User: The target is MraZ, a transcriptional regulator from the Patescibacteria group, and the binder is a 79-residue minibinder.

Target: MFLGTYCPNLIGKGRIALPKKIREQLVSNKIVLTVGFEKCIFGFDEKDWEEIVKPELSRPFFSDAEGRDLRRKMCMEAMVIKLGAQGRIVIPEAMMEYAGIKDKLTLIGAGDHFEIWENSRWVEYKKKIEKENI

Starting binder: SSMSLEEFVRRLAIALLNHRAFKRIARLLVRGELTDELLERIKRRYERIFIEEFNGSEEEAREFMNRAYRRGKAKARAQ

Predicted complex (target, then binder):
Amino acid sequence: MFLGTYCPNLIGKGRIALPKKIREQLVSNKIVLTVGFEKCIFGFDEKDWEEIVKPELSRPFFSDAEGRDLRRKMCMEAMVIKLGAQGRIVIPEAMMEYAGIKDKLTLIGAGDHFEIWENSRWVEYKKKIEKENI
Amino acid sequence: SSMSLEEFVRRLAIALLNHRAFKRIARLLVRGELTDELLERIKRRYERIFIEEFNGSEEEAREFMNRAYRRGKAKARAQ
């Protein structure tokens, strides 16, 4: 279960060390990054991605053409990332652009996945949820 | 026939929601805590989210939960 809010430093172009608490919840030495809601980046343990994504590829929600489009889009937008020493990862440039991340990012646990947000957009989101009370 | 980025993200979110539902069902089955009443409450909750947040039909929501239940049972058996 991924928990917490973190502000890891960008060490280079797209390079961060995954927070220790996030790393400790990983089973595999690989993660999957993909585009997510609210223009953030979703991150998954590769094992969890296989469990989530593989069944959707075979679901009858899709015609044959739709199923092919979904699989192609998934291969275009999702990327398997191998963890380096001390949990270092390189975020793909295209995902950095999608999320609008240039200088500062915020990484949050979201239970079954984690999310990487541009910092000011995360601050705006926090203000929104604080206004909603409860 | 090219899928938009927005539609891809929607499909991913639906997959994530199904994953959350079946993991919860599997955990409750392993613990012996999944009563018929609790299962019905879980189904109503996730079906409502699917309809309201992802603009699904009631039939699609029912299929969504049937799949989550089957997957939850399969996962519980593997443990």

What is the site like?

Model: Target strands supply hydrophobic residues such as Val35, Phe37 and Phe42, while nearby helices add Ile52, Leu70, Met74 and several charged side chains. The binder meets this surface mainly through its first helix. All structures and binding effects here are computed, not measured. Each variant is compared with the baseline, the best design so far.

User: What happens with aspartate in place of the binder's Ala15, in the first helix?

Model: Predicted affinity falls, so the start remains the baseline. Alanine rests against the target's Glu56, whereas the variant cannot be placed with confidence. Repulsion between the two carboxylates is a plausible cause.

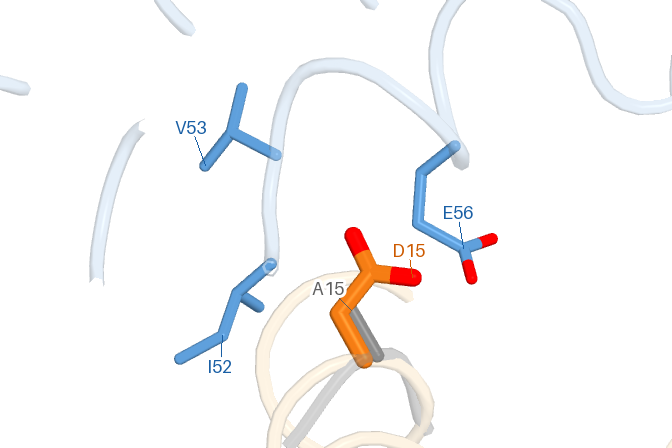
Aspartate (orange) in place of Ala15 (gray), overlaid on the earlier pose, with target Ile52, Val53 and Glu56 in blue. In every panel, a dashed line is a polar contact in that particular model; the discussion ignores those that don't recur across predictions.

User: And tyrosine in place of Phe8, in the same helix?

Model: This is a better predicted binder and becomes the baseline. Both rings lie against the target's Val35, Lys73, Met74 and Glu77. Tyrosine loses contact with target Leu70 but forms a hydrogen bond to Thr34, so the gain probably comes from its hydroxyl finding a polar partner while most of the packing survives.

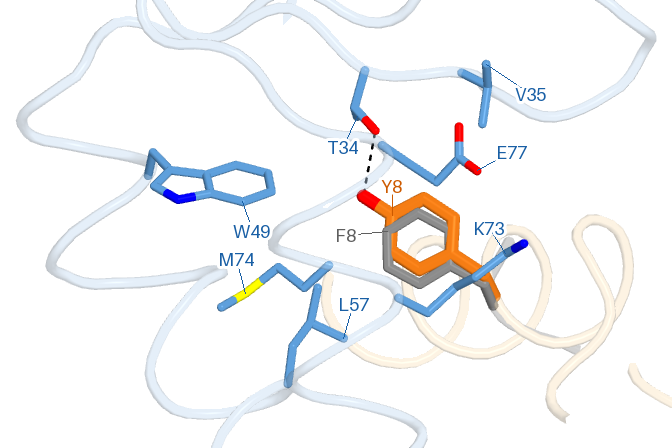
Tyrosine in place of Phe8, with target Thr34, Val35, Lys73 and Met74.

User: What about isoleucine in place of Tyr8?

Model: Predicted affinity falls sharply, and no reliable pose emerges. Isoleucine is hydrophobic, but its shorter, branched shape probably cannot reproduce the ring's fit against target Val35 and Met74, and it has no hydroxyl for Thr34.

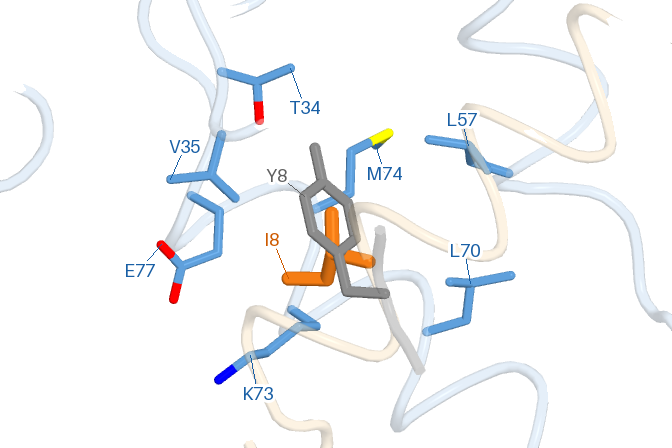
Isoleucine in place of Tyr8, overlaid on the earlier pose, with target Thr34, Val35 and Met74.

User: Alanine in place of Tyr8?

Model: By the model, this variant is far less likely to bind. Its position on the target is uncertain, but a lone methyl group would presumably leave most of the ring's space empty.

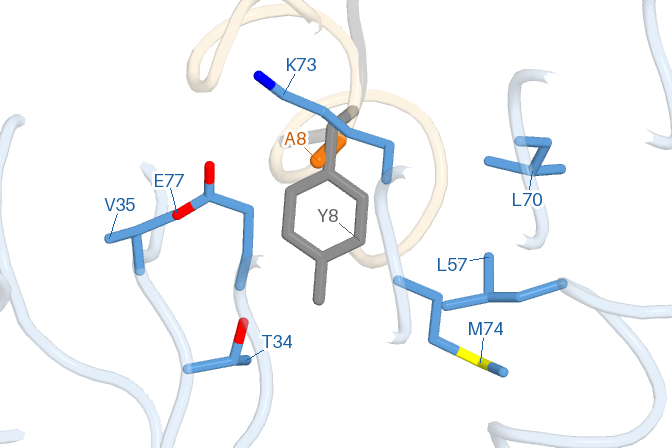
Alanine in place of Tyr8, overlaid on the earlier pose, with target Val35, Lys73 and Met74.

User: How does glycine in place of Leu12, one turn along, fare?

Model: It is predicted to diminish binding greatly. Leucine sits against the target's Phe42, and without it the model finds no convincing arrangement. Glycine removes that hydrophobic contact and may also loosen the helix.

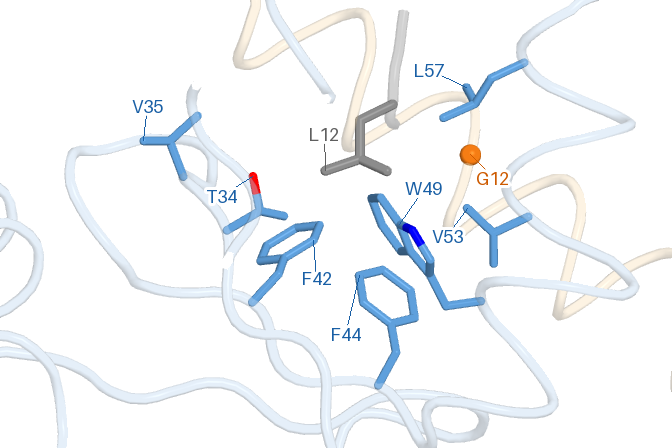
Glycine in place of Leu12, with target Phe42, Phe44 and Trp49.

User: And phenylalanine in place of Leu5, near the start of that helix?

Model: The result is a much poorer predicted binder. Leucine nestles among the target's Val35, Lys73, Glu77 and Tyr98, while the variant has no dependable pose. Both side chains are hydrophobic, so the larger, rigid ring may simply be a poor fit.

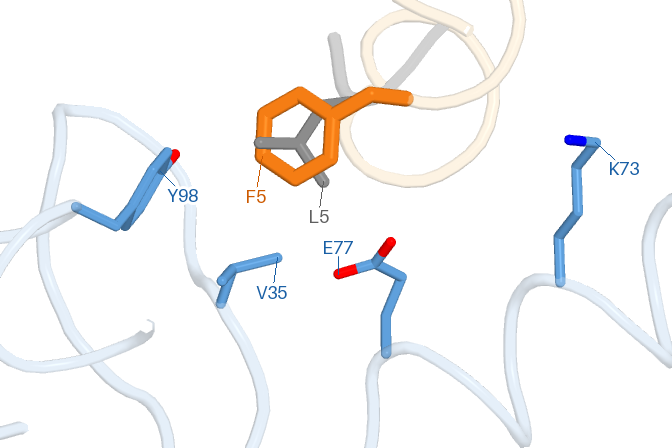
Phenylalanine in place of Leu5, with target Val35, Lys73, Glu77 and Tyr98.

User: What does serine in place of Tyr8 do?

Model: Predicted affinity falls steeply, and the model cannot settle on a complex. Serine keeps a hydroxyl, but probably holds it too near the backbone to reach the target's Thr34, and it offers none of the ring's packing surface.

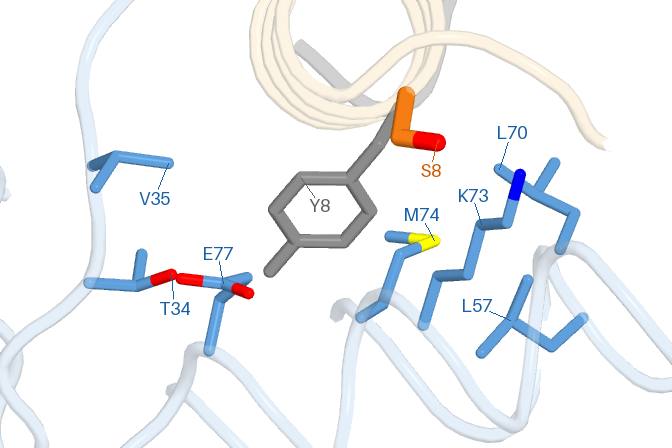
Serine in place of Tyr8, with target Thr34, Val35 and Met74.

User: What about lysine in place of Arg71, in the binder's third helix?

Model: Predicted affinity is about the same, so arginine stays. Either positive side chain forms a salt bridge with the target's Glu56. Elsewhere, binder Met3 loses contact with target Lys73, at no evident cost.

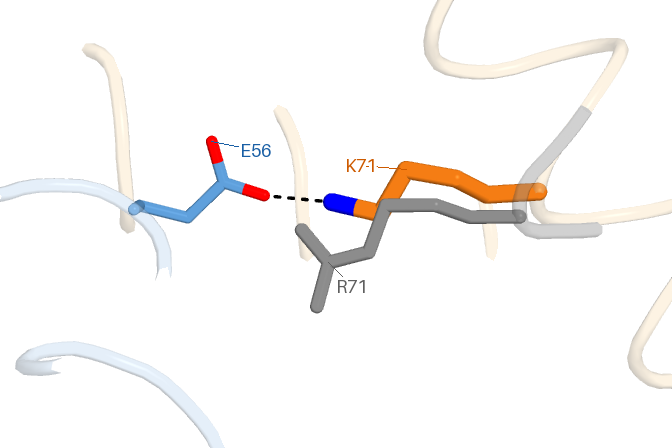
Lysine in place of Arg71, with target Glu56.

User: Isoleucine in place of Val9, in the first helix?

Model: Modelled binding hardly shifts, and valine is retained. Both branched side chains cover the target's Val35, Gly36 and Phe37, so the extra carbon finds no new partner. Contacts from binder Met3 to target Lys73 and from binder Leu16 to target Phe42 drop away.

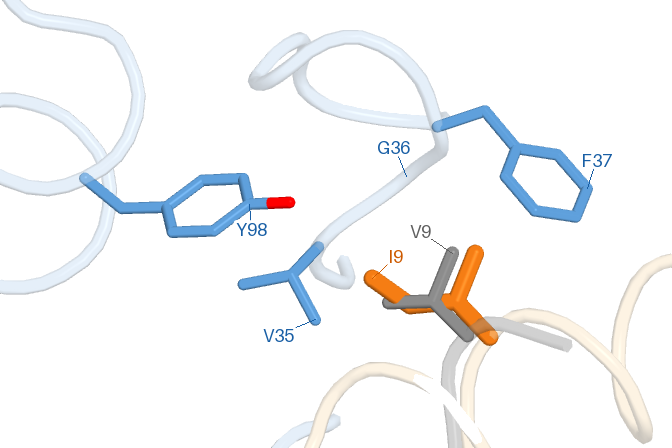
Isoleucine in place of Val9, with target Val35, Gly36 and Phe37.

User: And asparagine in place of Ser2, in the binder's opening loop?

Model: Predicted affinity holds roughly steady, and the baseline stands. Serine makes a hydrogen bond to the target's Asp69, which asparagine only grazes. A bond so near a chain end, where flexibility is common, may be worth little.

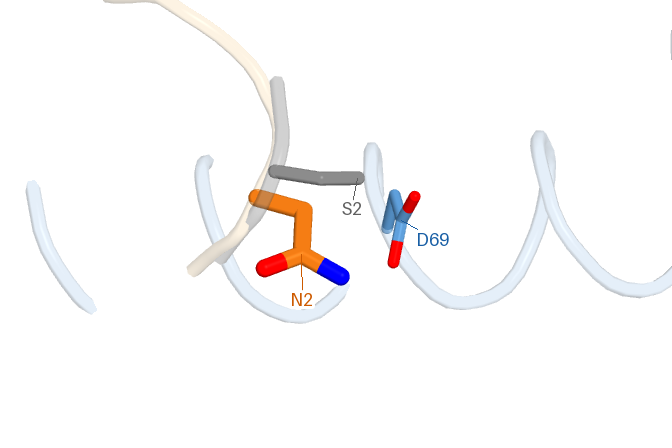
Asparagine in place of Ser2, with target Asp69.

User: How about lysine in place of Leu16, in the first helix?

Model: This change is predicted to diminish binding severely. Leucine lies against the target's Phe42 and Phe44, whereas the lysine variant yields no trustworthy pose. The likely penalty is drawing a charged group out of water into hydrophobic surroundings.

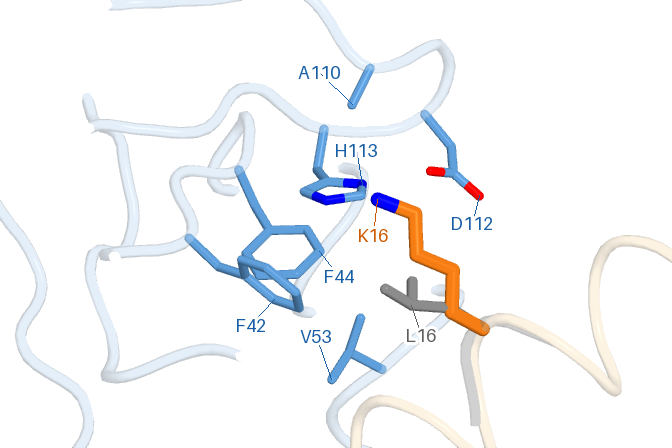
Lysine in place of Leu16, overlaid on the earlier pose, with target Phe42 and Phe44.

User: What happens with phenylalanine in place of His19, further along that helix?

Model: Predicted affinity rises sharply, making this the new baseline. Histidine touches the target's Ile52, while phenylalanine also reaches Asp48 and Glu51. The larger, less polar ring plausibly covers Ile52 and the carbon portions of those acidic residues better.

Other contacts shift too. Binder Leu12 moves from target Phe42 to Trp49, binder Leu16 also leaves Phe42, and binder Ala15 leaves target Glu56. Binder Arg11 gains a salt bridge to Glu56, though it also nears the target's like-charged Arg59. Some of the benefit may come from this resettling.

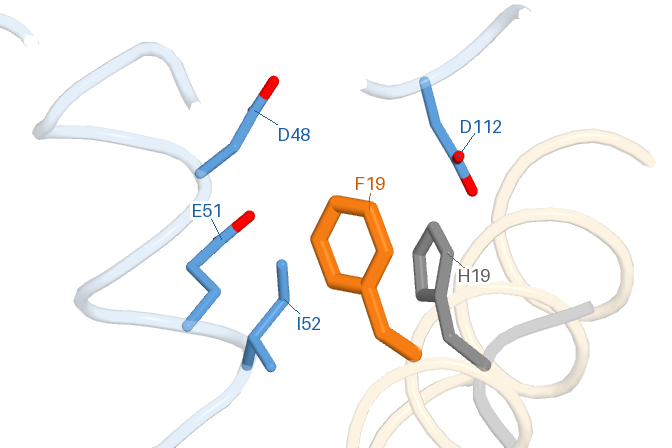
Phenylalanine in place of His19, with target Asp48, Glu51 and Ile52.

User: And glycine in place of Ala13, in the middle of that helix?

Model: It is predicted to boost binding and joins the baseline. Alanine presses against the target's Phe37, while glycine only brushes it. The contacts do not explain the gain, although removing the methyl group might ease a tight fit.

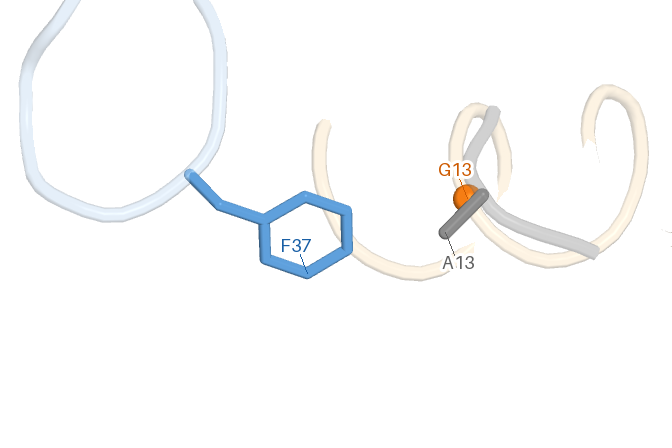
Glycine in place of Ala13, with target Phe37.

User: What about tyrosine in place of Ser2?

Model: The variant is about as likely to bind, by the model, so serine remains. In this baseline serine has no consistent partner, and tyrosine merely skims the target's Asp69. The position again seems to contribute little.

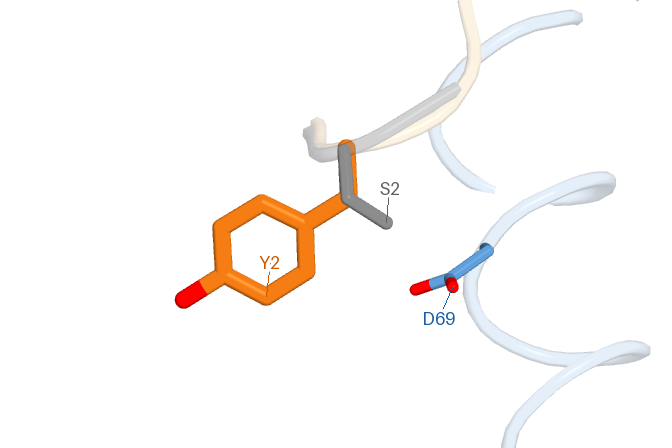
Tyrosine in place of Ser2, with target Asp69.

User: How does phenylalanine in place of Tyr8 fare in this baseline?

Model: It gives a poorer predicted binder, so tyrosine is kept. Phenylalanine regains the target's Leu70 but gives up the hydrogen bond to Thr34. This mirrors the earlier comparison and supports a role for the hydroxyl itself.

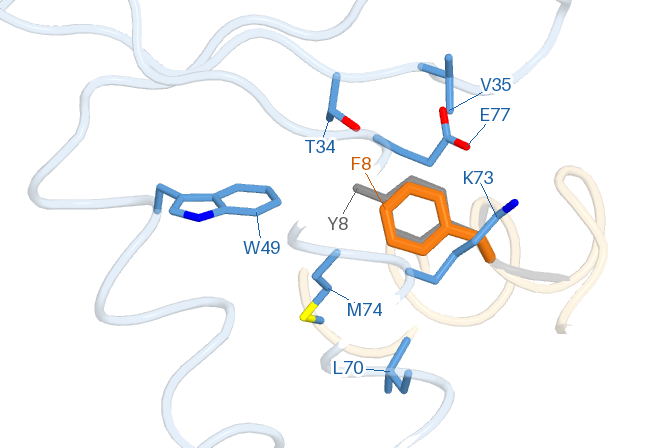
Phenylalanine in place of Tyr8, with target Thr34, Leu70 and Met74.

User: And glutamine in place of Val9?

Model: Predicted affinity is essentially unchanged, and valine stays. Glutamine keeps the contact with target Phe37, trades packing against Val35 and Gly36 for hydrogen bonds to their backbone, and also bonds to target Tyr98. These bonds may only repay the cost of stripping water from a flexible amide and holding it still.

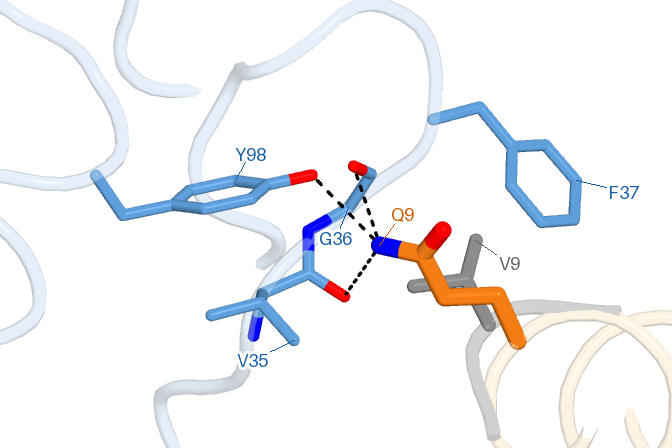
Glutamine in place of Val9, with target Val35, Gly36, Phe37 and Tyr98.

User: Which design comes out best, and what does this target want from a binder?

Model: The best carries tyrosine in place of Phe8, glycine in place of Ala13 and phenylalanine in place of His19. It is a far better predicted binder than the start, with a confidently modelled interface.

Its sequence: SSMSLEEYVRRLGIALLNFRAFKRIARLLVRGELTDELLERIKRRYERIFIEEFNGSEEEAREFMNRAYRRGKAKARAQ

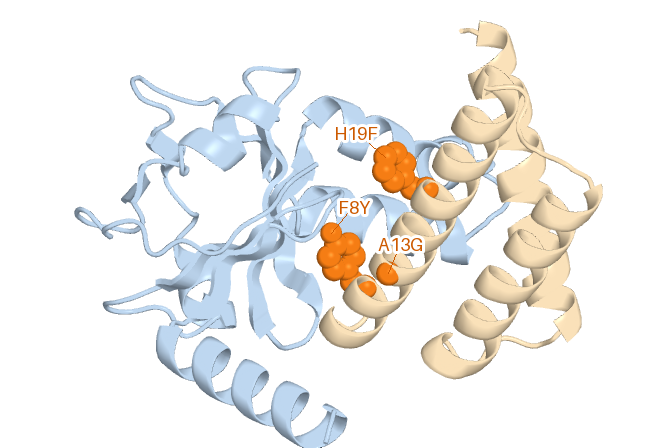
The whole final complex, with the target pale blue, the binder pale orange and side chains that differ from the start as orange spheres.

The predictions favor a largely hydrophobic face on the binder's first helix, anchored by aromatic rings. Position 8 does best with tyrosine, which packs against target Val35 and Met74 and bonds to Thr34. Phenylalanine comes second there, with isoleucine, alanine and serine far behind tyrosine. Position 19 strongly favors phenylalanine over histidine beside target Ile52. Leucine is preferred at binder positions 5, 12 and 16, though each is compared with only one alternative, and glycine beats alanine at 13.

The model is more tolerant elsewhere on the binder. Position 9 accepts valine, isoleucine or glutamine, position 71 arginine or lysine, and position 2 serine, asparagine or tyrosine, so an added hydrogen bond does not always help. The predictions argue against losing the ring at 8, adding a bulky ring at 5, stripping the side chain from 12, or placing a negative charge at 15 or a positive one at 16.